A nanobody against a CPXCG motif-containing cysteine-rich protein

The target is a CPXCG motif-containing cysteine-rich protein from Pseudomonadota, possibly one domain of it: MSYIKIQCDDCQKVHQIDAKEIDFEQVDSDERQMGAEITYEGNVEIQCDCGKNIEVNHLFWEYPEGVENHKETEVSGGTVVENTL
The binder is a nanobody, and its starting sequence is: QVQLQESGGGLVQSGGSLRLSCAASRNILSYDAMGWYRQAPGNQRELVASITNDGITDYVDSVKGRFTISRDIAENTVYLQMNSLNPEDTAVYYCKGERRLPNYILLYWGKGTQVTVSS

Structure prediction before any mutation:
């Protein structure tokens, strides 16, 4: 199970967001030598019990389909503690 | 693919009515609460109306008696009936869904629909 752990910048509580809570969309597809390279993007926002909003944007690429080869994660409102996405 | 998609906005004369719809891709009962927010230029996004999973509604004072939040569980849709509109109701209206987890709330927002009320 893939997840990201983020420490709230305000109250320092650590939150785990499981990948199943992130709705990924296919946002791009490029044809290459071994088939399509597909780009997925997921955005999630959480509100910590202290009131701080934390936003996560995660991109990953598959090439060939079903084989992940690149990924990027950006976070605001919090600090990444662990990222297995 | 958008988790929440609003429709029904537009231009309407003062005193008129509009009905906003928010179609959800998830079962709307999977949200602990859903609601409508609005944002006028230069202002912060403000709560307009909310409805909890068990059907409890709440409204900001400025819309009480004029706006009604409702839902159709079978159609997976939340509505905002807006009556007696005035120019101060002009804003982008956003649908929001909330899922509470033990230590935080997951927030889902639609893209928004413009409501413009002319005098």
């Amino acid at each position: 199970m893939s997840y990201i752990k983020i420490q709230c910048d305000d109250c320092q509580k650590v939150h785990q967001i499981d990948a199943k809570e992130i709705d990924f969309e296919q946002v791009d597809s490029d044809e290459r030598q071994m088939g399509a390279e597909i780009t997925y993007e997921g955005n999630v926002e959480i509100q910590c019990d202290c009131g701080k909003n934390i936003e996560v944007n995660h991109l990953f690429w598959e090439y060939p389909e079903g084989v992940e080869n690149h990924k990027e994660t950006e976070v605001s409102g919090g600090t990444v503690v662990e990222n297995t996405l | 693919q958008v988790q929440l998609q609003e429709s029904g906005g537009g231009l309407v004369q003062s005193g008129g009515s509009l009905r906003l719809s928010c179609a959800a891709s998830r079962n709307i009962l999977s949200y602990d609460a859903m609601g409508w927010y609005r944002q006028a230029p230069g202002n912060q996004r403000e709560l307009v109306a909310s409805i909890t999973n068990d059907g409890i509604t709440d409204y900001v004072d400025s819309v009480k008696g004029r706006f009604t939040i409702s839902r159709d569980i079978a159609e997976n849709t939340v509505y905002l009936q807006m009556n007696s509109l005035n120019p101060e109701d002009t804003a982008v209206y956003y649908c929001k869904g909330e899922r509470r987890l033990p230590n935080y709330i997951l927030l889902y927002w639609g893209k928004g629909t413009q409501v413009t009320v002319s005098s």

Nothing here has been measured: the structures and every effect on binding are computer predictions. Residues are numbered sequentially along each chain, not by an antibody scheme.

The site on the target combines β-strands (H15 to I17, E25, V44 to C48, N53), a helical stretch at K20 and E21, and loops holding I22, D23, F24 and D49. It is rich in acid, with E21, D23, E25, E45 and D49 all nearby, and H15, I17, V44 and I46 offer less polar surface between them.

The nanobody meets this site mostly with CDR3. In the starting model, binder R99 and R100 form salt bridges with target E21 and D49. Binder I105 and L107 pair backbone to backbone with target Q47 and E45, while Y104 and L106 lie against I46. Binder Y108 and W109 hydrogen-bond to E21 and E45, and framework residues Q1 and Q3 reach E25 and D23. Each mutant below is built on the template, meaning the best design so far, and compared with it.

The first mutant is R26->P, in CDR1. In the template, binder R26 only grazes target K20 and E21. The interaction made by the R26->P variant is predicted to keep the strength of the template, which stays in place. P26 makes no lasting contact with the target, and binder Q3 no longer rests against D23. Probably little is lost because the arginine was contributing little.

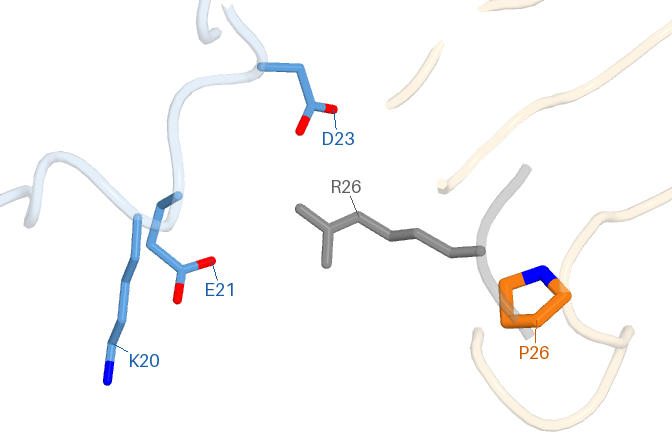
Close-up of R26->P, with the old side chain in gray, the new one in orange and target residues K20, E21 and D23 in blue. The close-ups each come from a single predicted structure, whose polar contacts are dashed; the description keeps to bonds found in a majority of the models.

The same binder position then takes R26->Q, which swaps the charged side chain for a neutral polar one. The starting point is again a glancing contact with target K20 and E21. Introduced into the template, R26->Q is predicted to produce no net change in binding, and the template stands. Q26 finds no stable partner either, which again suggests that this arginine does little in this pose.

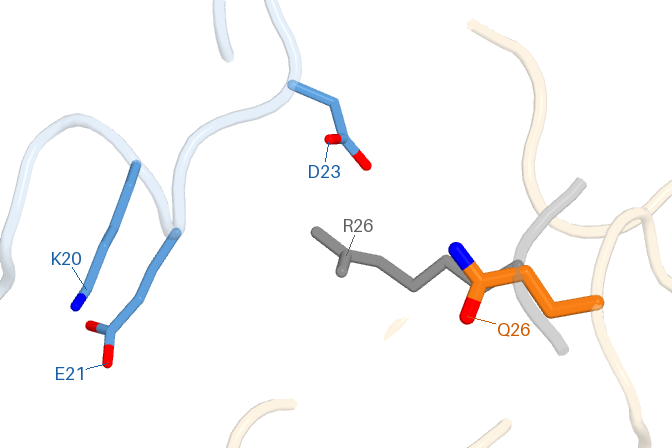
Close-up of R26->Q beside target residues K20, E21 and D23.

Next comes L107->S, in CDR3. Binder L107 pairs through its backbone with target E45, and its side chain covers E45 and Q47. Within the binder, the L107->S change is predicted to decrease affinity for the target by a large margin, so the template is kept. The model no longer settles on a trustworthy placement of the binder, so there are no new contacts to read. A likely reason is that serine is too small and polar to replace leucine's greasy contact.

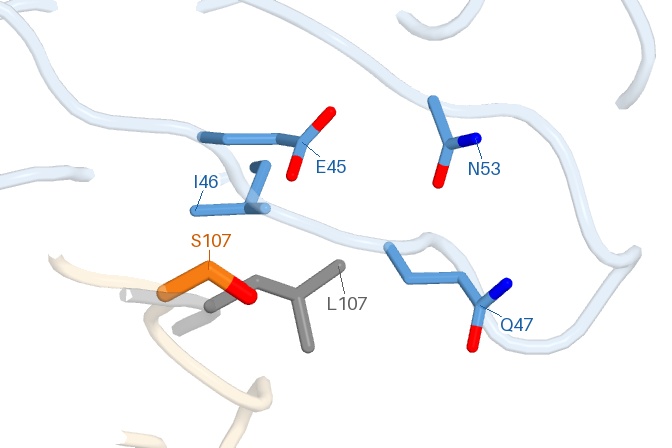
Close-up of L107->S with target residues E45, I46, Q47 and N53.

R99->N removes a positive charge from CDR3. Binder R99 forms a salt bridge with target E21. If R99->N is tested, it should come out level with the template, according to the prediction, and the template does not change. N99 has no steady contact with the target. The neutral asparagine cannot replace the salt bridge, so that bridge seems to add little net strength here.

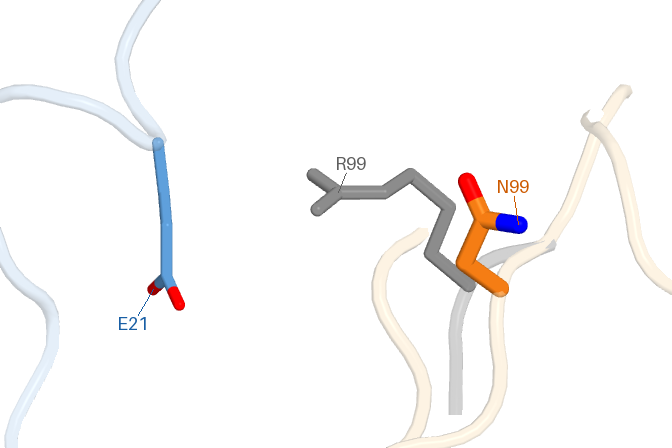
Close-up of R99->N with target residue E21.

The next mutant makes four CDR3 changes together: N103->Q, Y104->K, I105->Q and L107->H. Binder N103 leans on target K13. Y104 covers H15 and I46 and hydrogen-bonds to the backbone of Q16, while I105 and L107 supply the backbone pairing with Q47 and E45. After these changes, the binder likely binds much more loosely, by prediction, and the template is retained. The binding pose is no longer reliable. The set replaces aromatic and greasy side chains with polar or charged ones, which probably suits the I46 surface poorly, but the four effects cannot be separated.

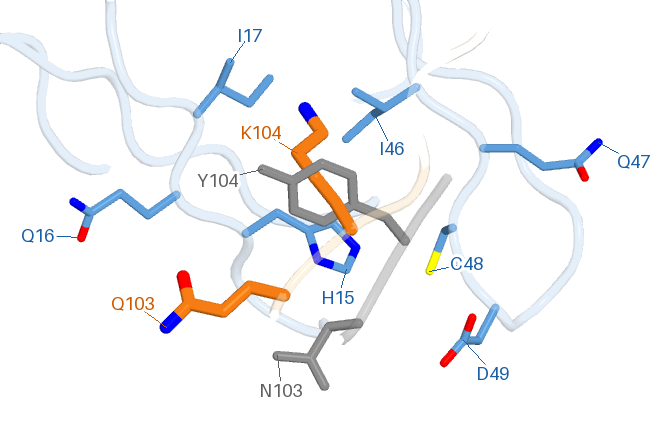
Close-up of Y104->K and N103->Q, laid onto the earlier design's pose, with target residues H15, Q16, I17, I46, Q47, C48 and D49.

N103->I changes one CDR3 residue, the asparagine that leans on target K13. The interaction made by the N103->I variant is predicted to lose a great deal of strength against the template, which remains the best. No dependable pose comes out of the model. Isoleucine is bulkier than asparagine, and the loop may have no room for it.

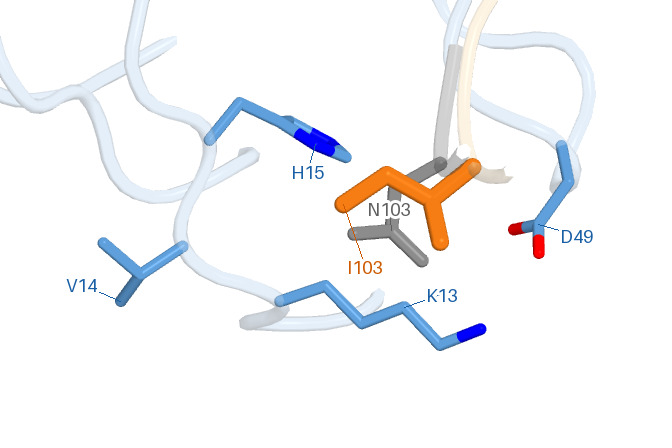
Close-up of N103->I with target residues K13, V14, H15 and D49.

R99->S returns to the binder arginine that bridges to target E21, this time with a small polar replacement. Introduced into the template, R99->S is predicted to produce no net change in binding, and the template is unchanged. S99 itself has no lasting contact. Binder Y104 picks up a hydrogen bond to E21, while L106 no longer lies against that residue. The new hydrogen bond may partly offset what is lost.

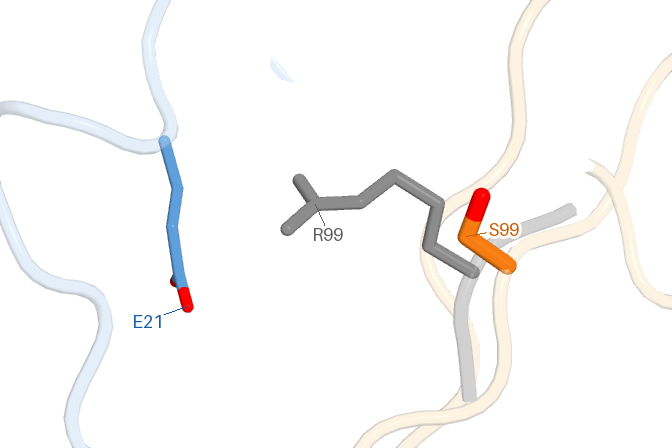
Close-up of R99->S with target residue E21.

N103->L puts a different greasy side chain where binder N103 leans on target K13. Within the binder, the N103->L change is predicted to decrease affinity for the target, and the template holds its place. The model again gives no pose worth reading in detail. Size is a plausible cause, since leucine too is larger than asparagine.

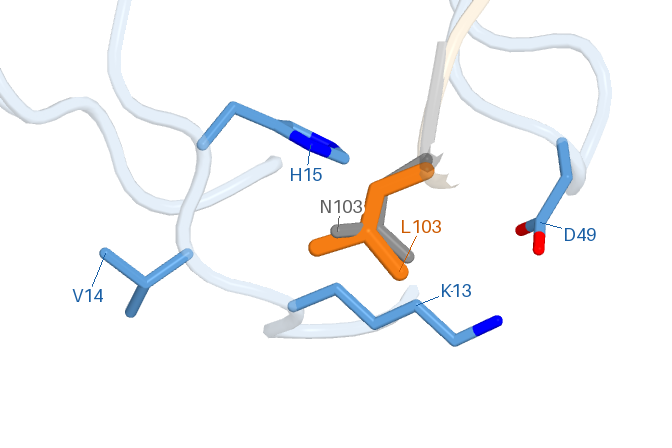
Close-up of N103->L with target residues K13, V14, H15 and D49.

Another four-part mutant combines R99->Y, I105->V, L106->F and Y108->I. In the template, binder R99 bridges to target E21, I105 pairs with the backbone of Q47, L106 sits against E21 and I46, and Y108 hydrogen-bonds to the backbone of E21. If this combination is tested, it should come out behind the template, by prediction, so the template carries on. Its pose is too uncertain to assign contacts. Y99 cannot make the salt bridge and I108 has no side-chain hydrogen bond to offer, but the blame cannot be divided among the four.

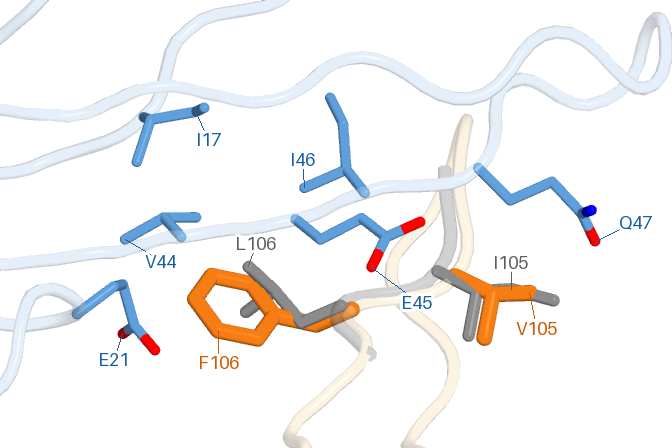
Close-up of L106->F and I105->V with target residues I17, E21, V44, E45, I46 and Q47.

I105->P acts on the binder residue whose backbone pairs with that of target Q47. After I105->P, the binder likely binds more loosely, the model predicts, and the template stays. The predicted placement is unreliable. Proline is rigid and lacks the backbone N-H of other residues, so it probably disturbs the pairing with Q47.

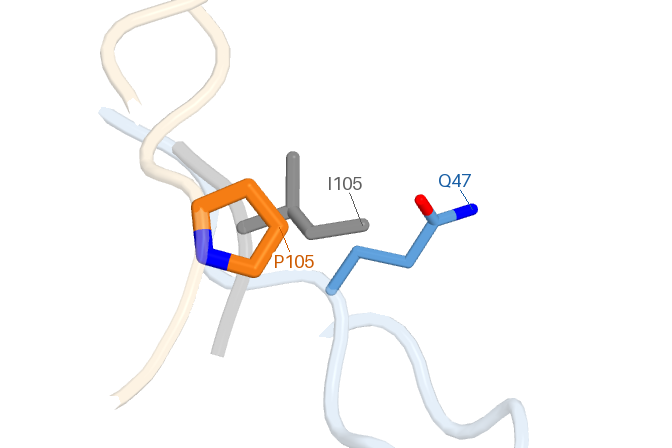
Close-up of I105->P with target residue Q47.

E98->D, near the start of CDR3, shortens an acidic side chain and keeps its charge. Binder E98 has no steady contact with the target. The interaction made by the E98->D variant is predicted to gain strength over the template, so D98 is carried forward in the new template. D98 does not touch the target steadily either, so the contacts do not explain the gain.

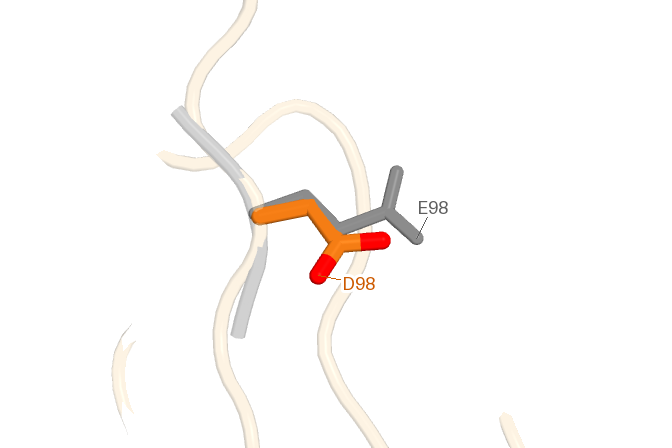
Close-up of E98->D, where no target residue is near enough to be drawn.

On the D98 template, four changes arrive together: Y104->F, L106->Q, L107->G and Y108->S. Binder Y104 covers target H15 and I46 and bonds to the backbone of Q16. L106 lies against E21 and I46, L107 pairs with and covers E45, and Y108 hydrogen-bonds to both the backbone and side chain of E21. Introduced into the template, the set is predicted to produce a loss in binding, and the D98 template is kept. The binder takes a different pose. F104 now rests against I17, E21, I22 and V44, Q106 reaches D23 and V44, G107 pairs with the backbone of N43, and S108 hydrogen-bonds to E25. The set gives up much greasy and aromatic surface, which may explain the loss, though no single change can be held responsible.

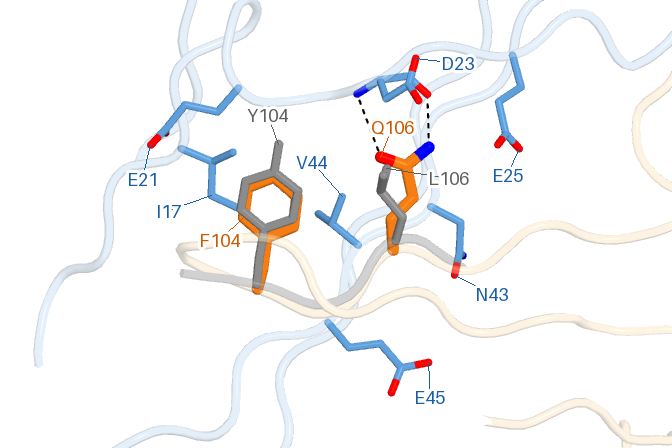
Close-up of Y104->F and L106->Q, with the old binder laid onto the new pose and target residues I17, E21, D23, E25, N43, V44 and E45.

N103->L is tried again, now with D98 present. In this template, binder N103 lightly touches target H15, C48 and D49 instead of leaning on K13. Within the binder, the N103->L change is predicted to decrease affinity for the target, here by a large margin, and the template is unchanged. No pose can be trusted. The larger leucine is again a reasonable suspect.

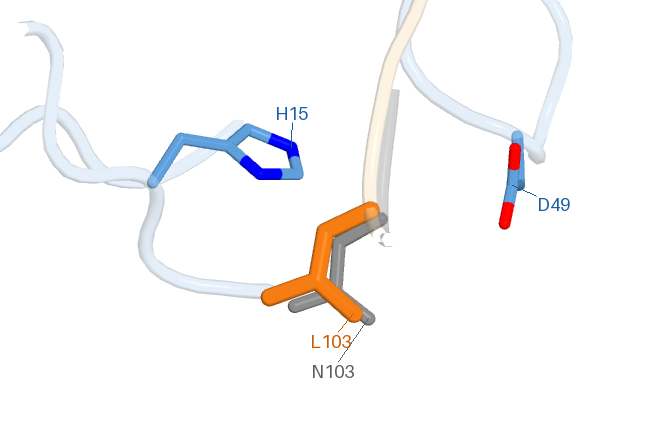
Close-up of N103->L in the D98 template with target residues H15 and D49.

The next mutant carries Y104->R, L106->W, L107->F and Y108->R. These four binder residues supply the contacts with target H15, I46 and E45 and the hydrogen bonds to Q16 and E21. If the combination is tested, it should come out far behind the template, by prediction, and the template survives. The model finds no reliable pose. Bulky aromatics and added charge probably fit this closely packed stretch badly, but the four are not separated.

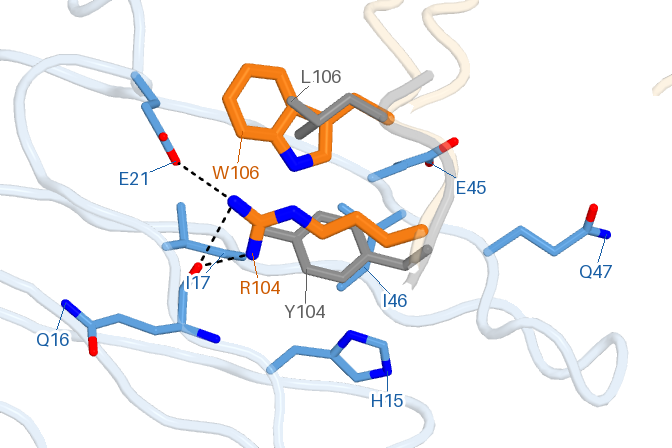
Close-up of Y104->R and L106->W with target residues H15, Q16, I17, E21, E45, I46 and Q47.

R99->K, L106->K, L107->Y and Y108->K then go in as a group. Binder R99 bridges to target E21, L106 lies against E21 and I46, L107 pairs with E45, and Y108 hydrogen-bonds to E21. After these changes, the binder likely binds much more loosely, by prediction, and the template remains. Yet many contacts survive: K99 keeps its salt bridge, K106 gains one with E21, and Y107 still pairs with E45. K108 only skims N43 and E45, and binder W109 loses its hydrogen bond to E45. Those losses may contribute, but the contacts do not account for so large a drop.

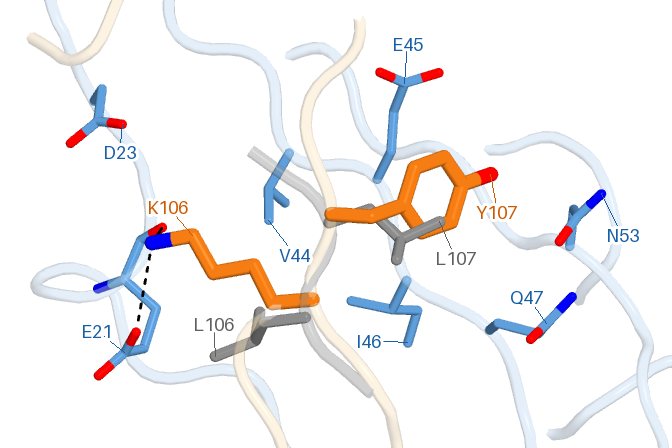
Close-up of L107->Y and L106->K with target residues E21, D23, V44, E45, I46, Q47 and N53.

N103->G removes the side chain that lightly touches target H15, C48 and D49. The interaction made by the N103->G variant is predicted to gain strength over the template, so G103 joins D98 in the new template. G103 pairs backbone to backbone with D49, and binder R26 now forms a salt bridge with E21. Glycine, the smallest residue, probably lets the loop come close enough for that pairing.

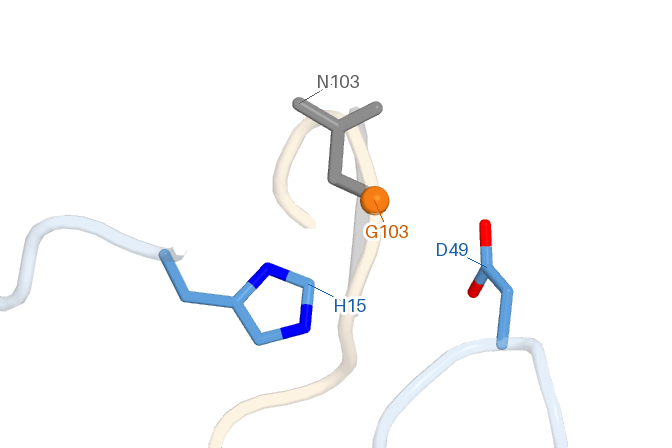
Close-up of N103->G with target residues H15 and D49.

I105->T swaps a greasy side chain for a smaller, more polar one at the binder residue that pairs with target Q47. Introduced into the template, I105->T is predicted to produce no net change in binding, and the template stays as it is. T105 keeps the same backbone pairing, which suggests that the pairing matters more here than the isoleucine side chain.

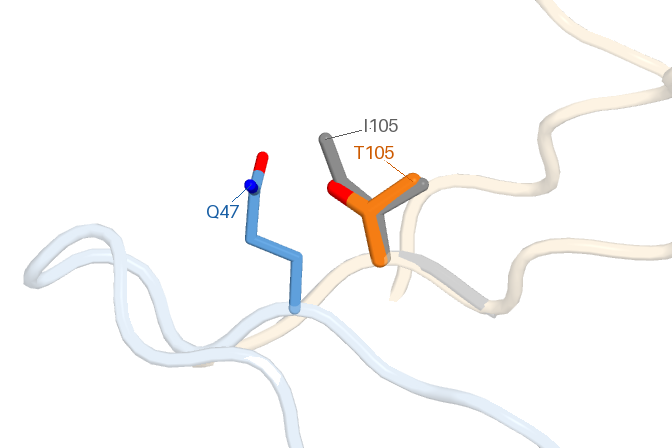
Close-up of I105->T with target residue Q47.

I105->T returns alongside A33->L, R99->K and L101->M. In the template, binder A33 and L101 have no steady target contact, R99 bridges to E21, and I105 pairs with Q47. Within the binder, this set of changes is predicted to increase affinity for the target, and all four enter the template. K99 keeps the salt bridge and T105 the pairing, while L33 and M101 still do not touch the target steadily. Binder R26 now bridges to D23 and Y104 also rests against I17, though Q3 loses its backbone hydrogen bond to D23. The added contacts may help, but the gain cannot be assigned to any one change.

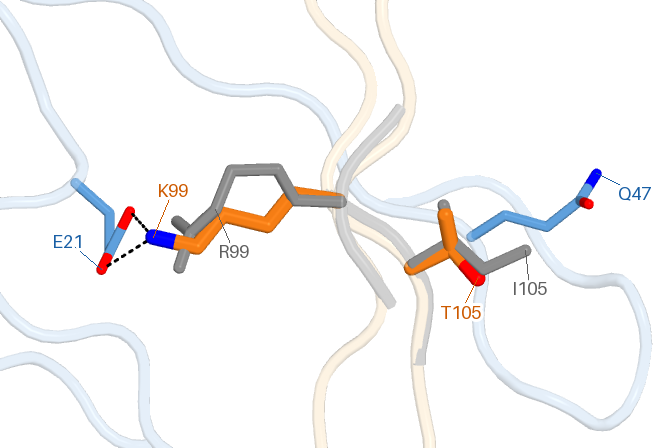
Close-up of I105->T and R99->K with target residues E21 and Q47.

This mutant is the overall best, and it is predicted to bind much more tightly than the starting design. It carries A33->L, E98->D, R99->K, L101->M, N103->G and I105->T: QVQLQESGGGLVQSGGSLRLSCAASRNILSYDLMGWYRQAPGNQRELVASITNDGITDYVDSVKGRFTISRDIAENTVYLQMNSLNPEDTAVYYCKGDKRMPGYTLLYWGKGTQVTVSS

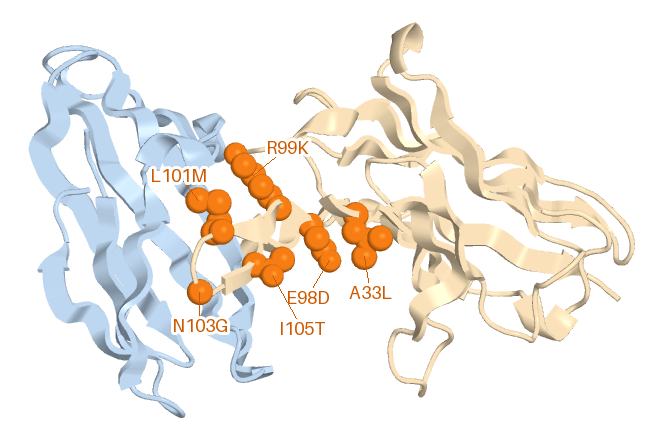
The whole final complex, with the target in pale blue, the binder in pale orange and the side chains that differ from the start as orange spheres.

What this target wants, as far as the predictions go, is a CDR3 that lies along its edge and pairs with it. Binder G103, T105 and L107 pair with the backbones of target D49, Q47 and E45. Position 103 gives the clearest lesson: glycine is favored, while isoleucine and leucine are each predicted to weaken binding. At 105, threonine does as well as isoleucine and proline does worse, so the predictions favor a residue that leaves the pairing intact. At 107, they favor leucine over serine; histidine, glycine, phenylalanine and tyrosine appear only in losing combinations, so their own effects stay open.

Around that pairing, Y104 and L106 cover I46 with aromatic and greasy surface, and Y108 hydrogen-bonds to E21. Every mutant that alters these three is predicted to be weaker, but always with several changes at once, so keeping them is prudent rather than proven. The target's acids suit positive charge: K99 meets E21, R100 meets D49 and R26 meets D23. Even so, losing the charge at 99, or at 26 in the starting pose, costs little by prediction, so these bridges look more like support than foundation. R100 and W109 are never changed, and their importance is untested. The predictions advise against bulk at 103, proline at 105 and serine at 107, and they give reason for caution about replacing several central CDR3 residues together.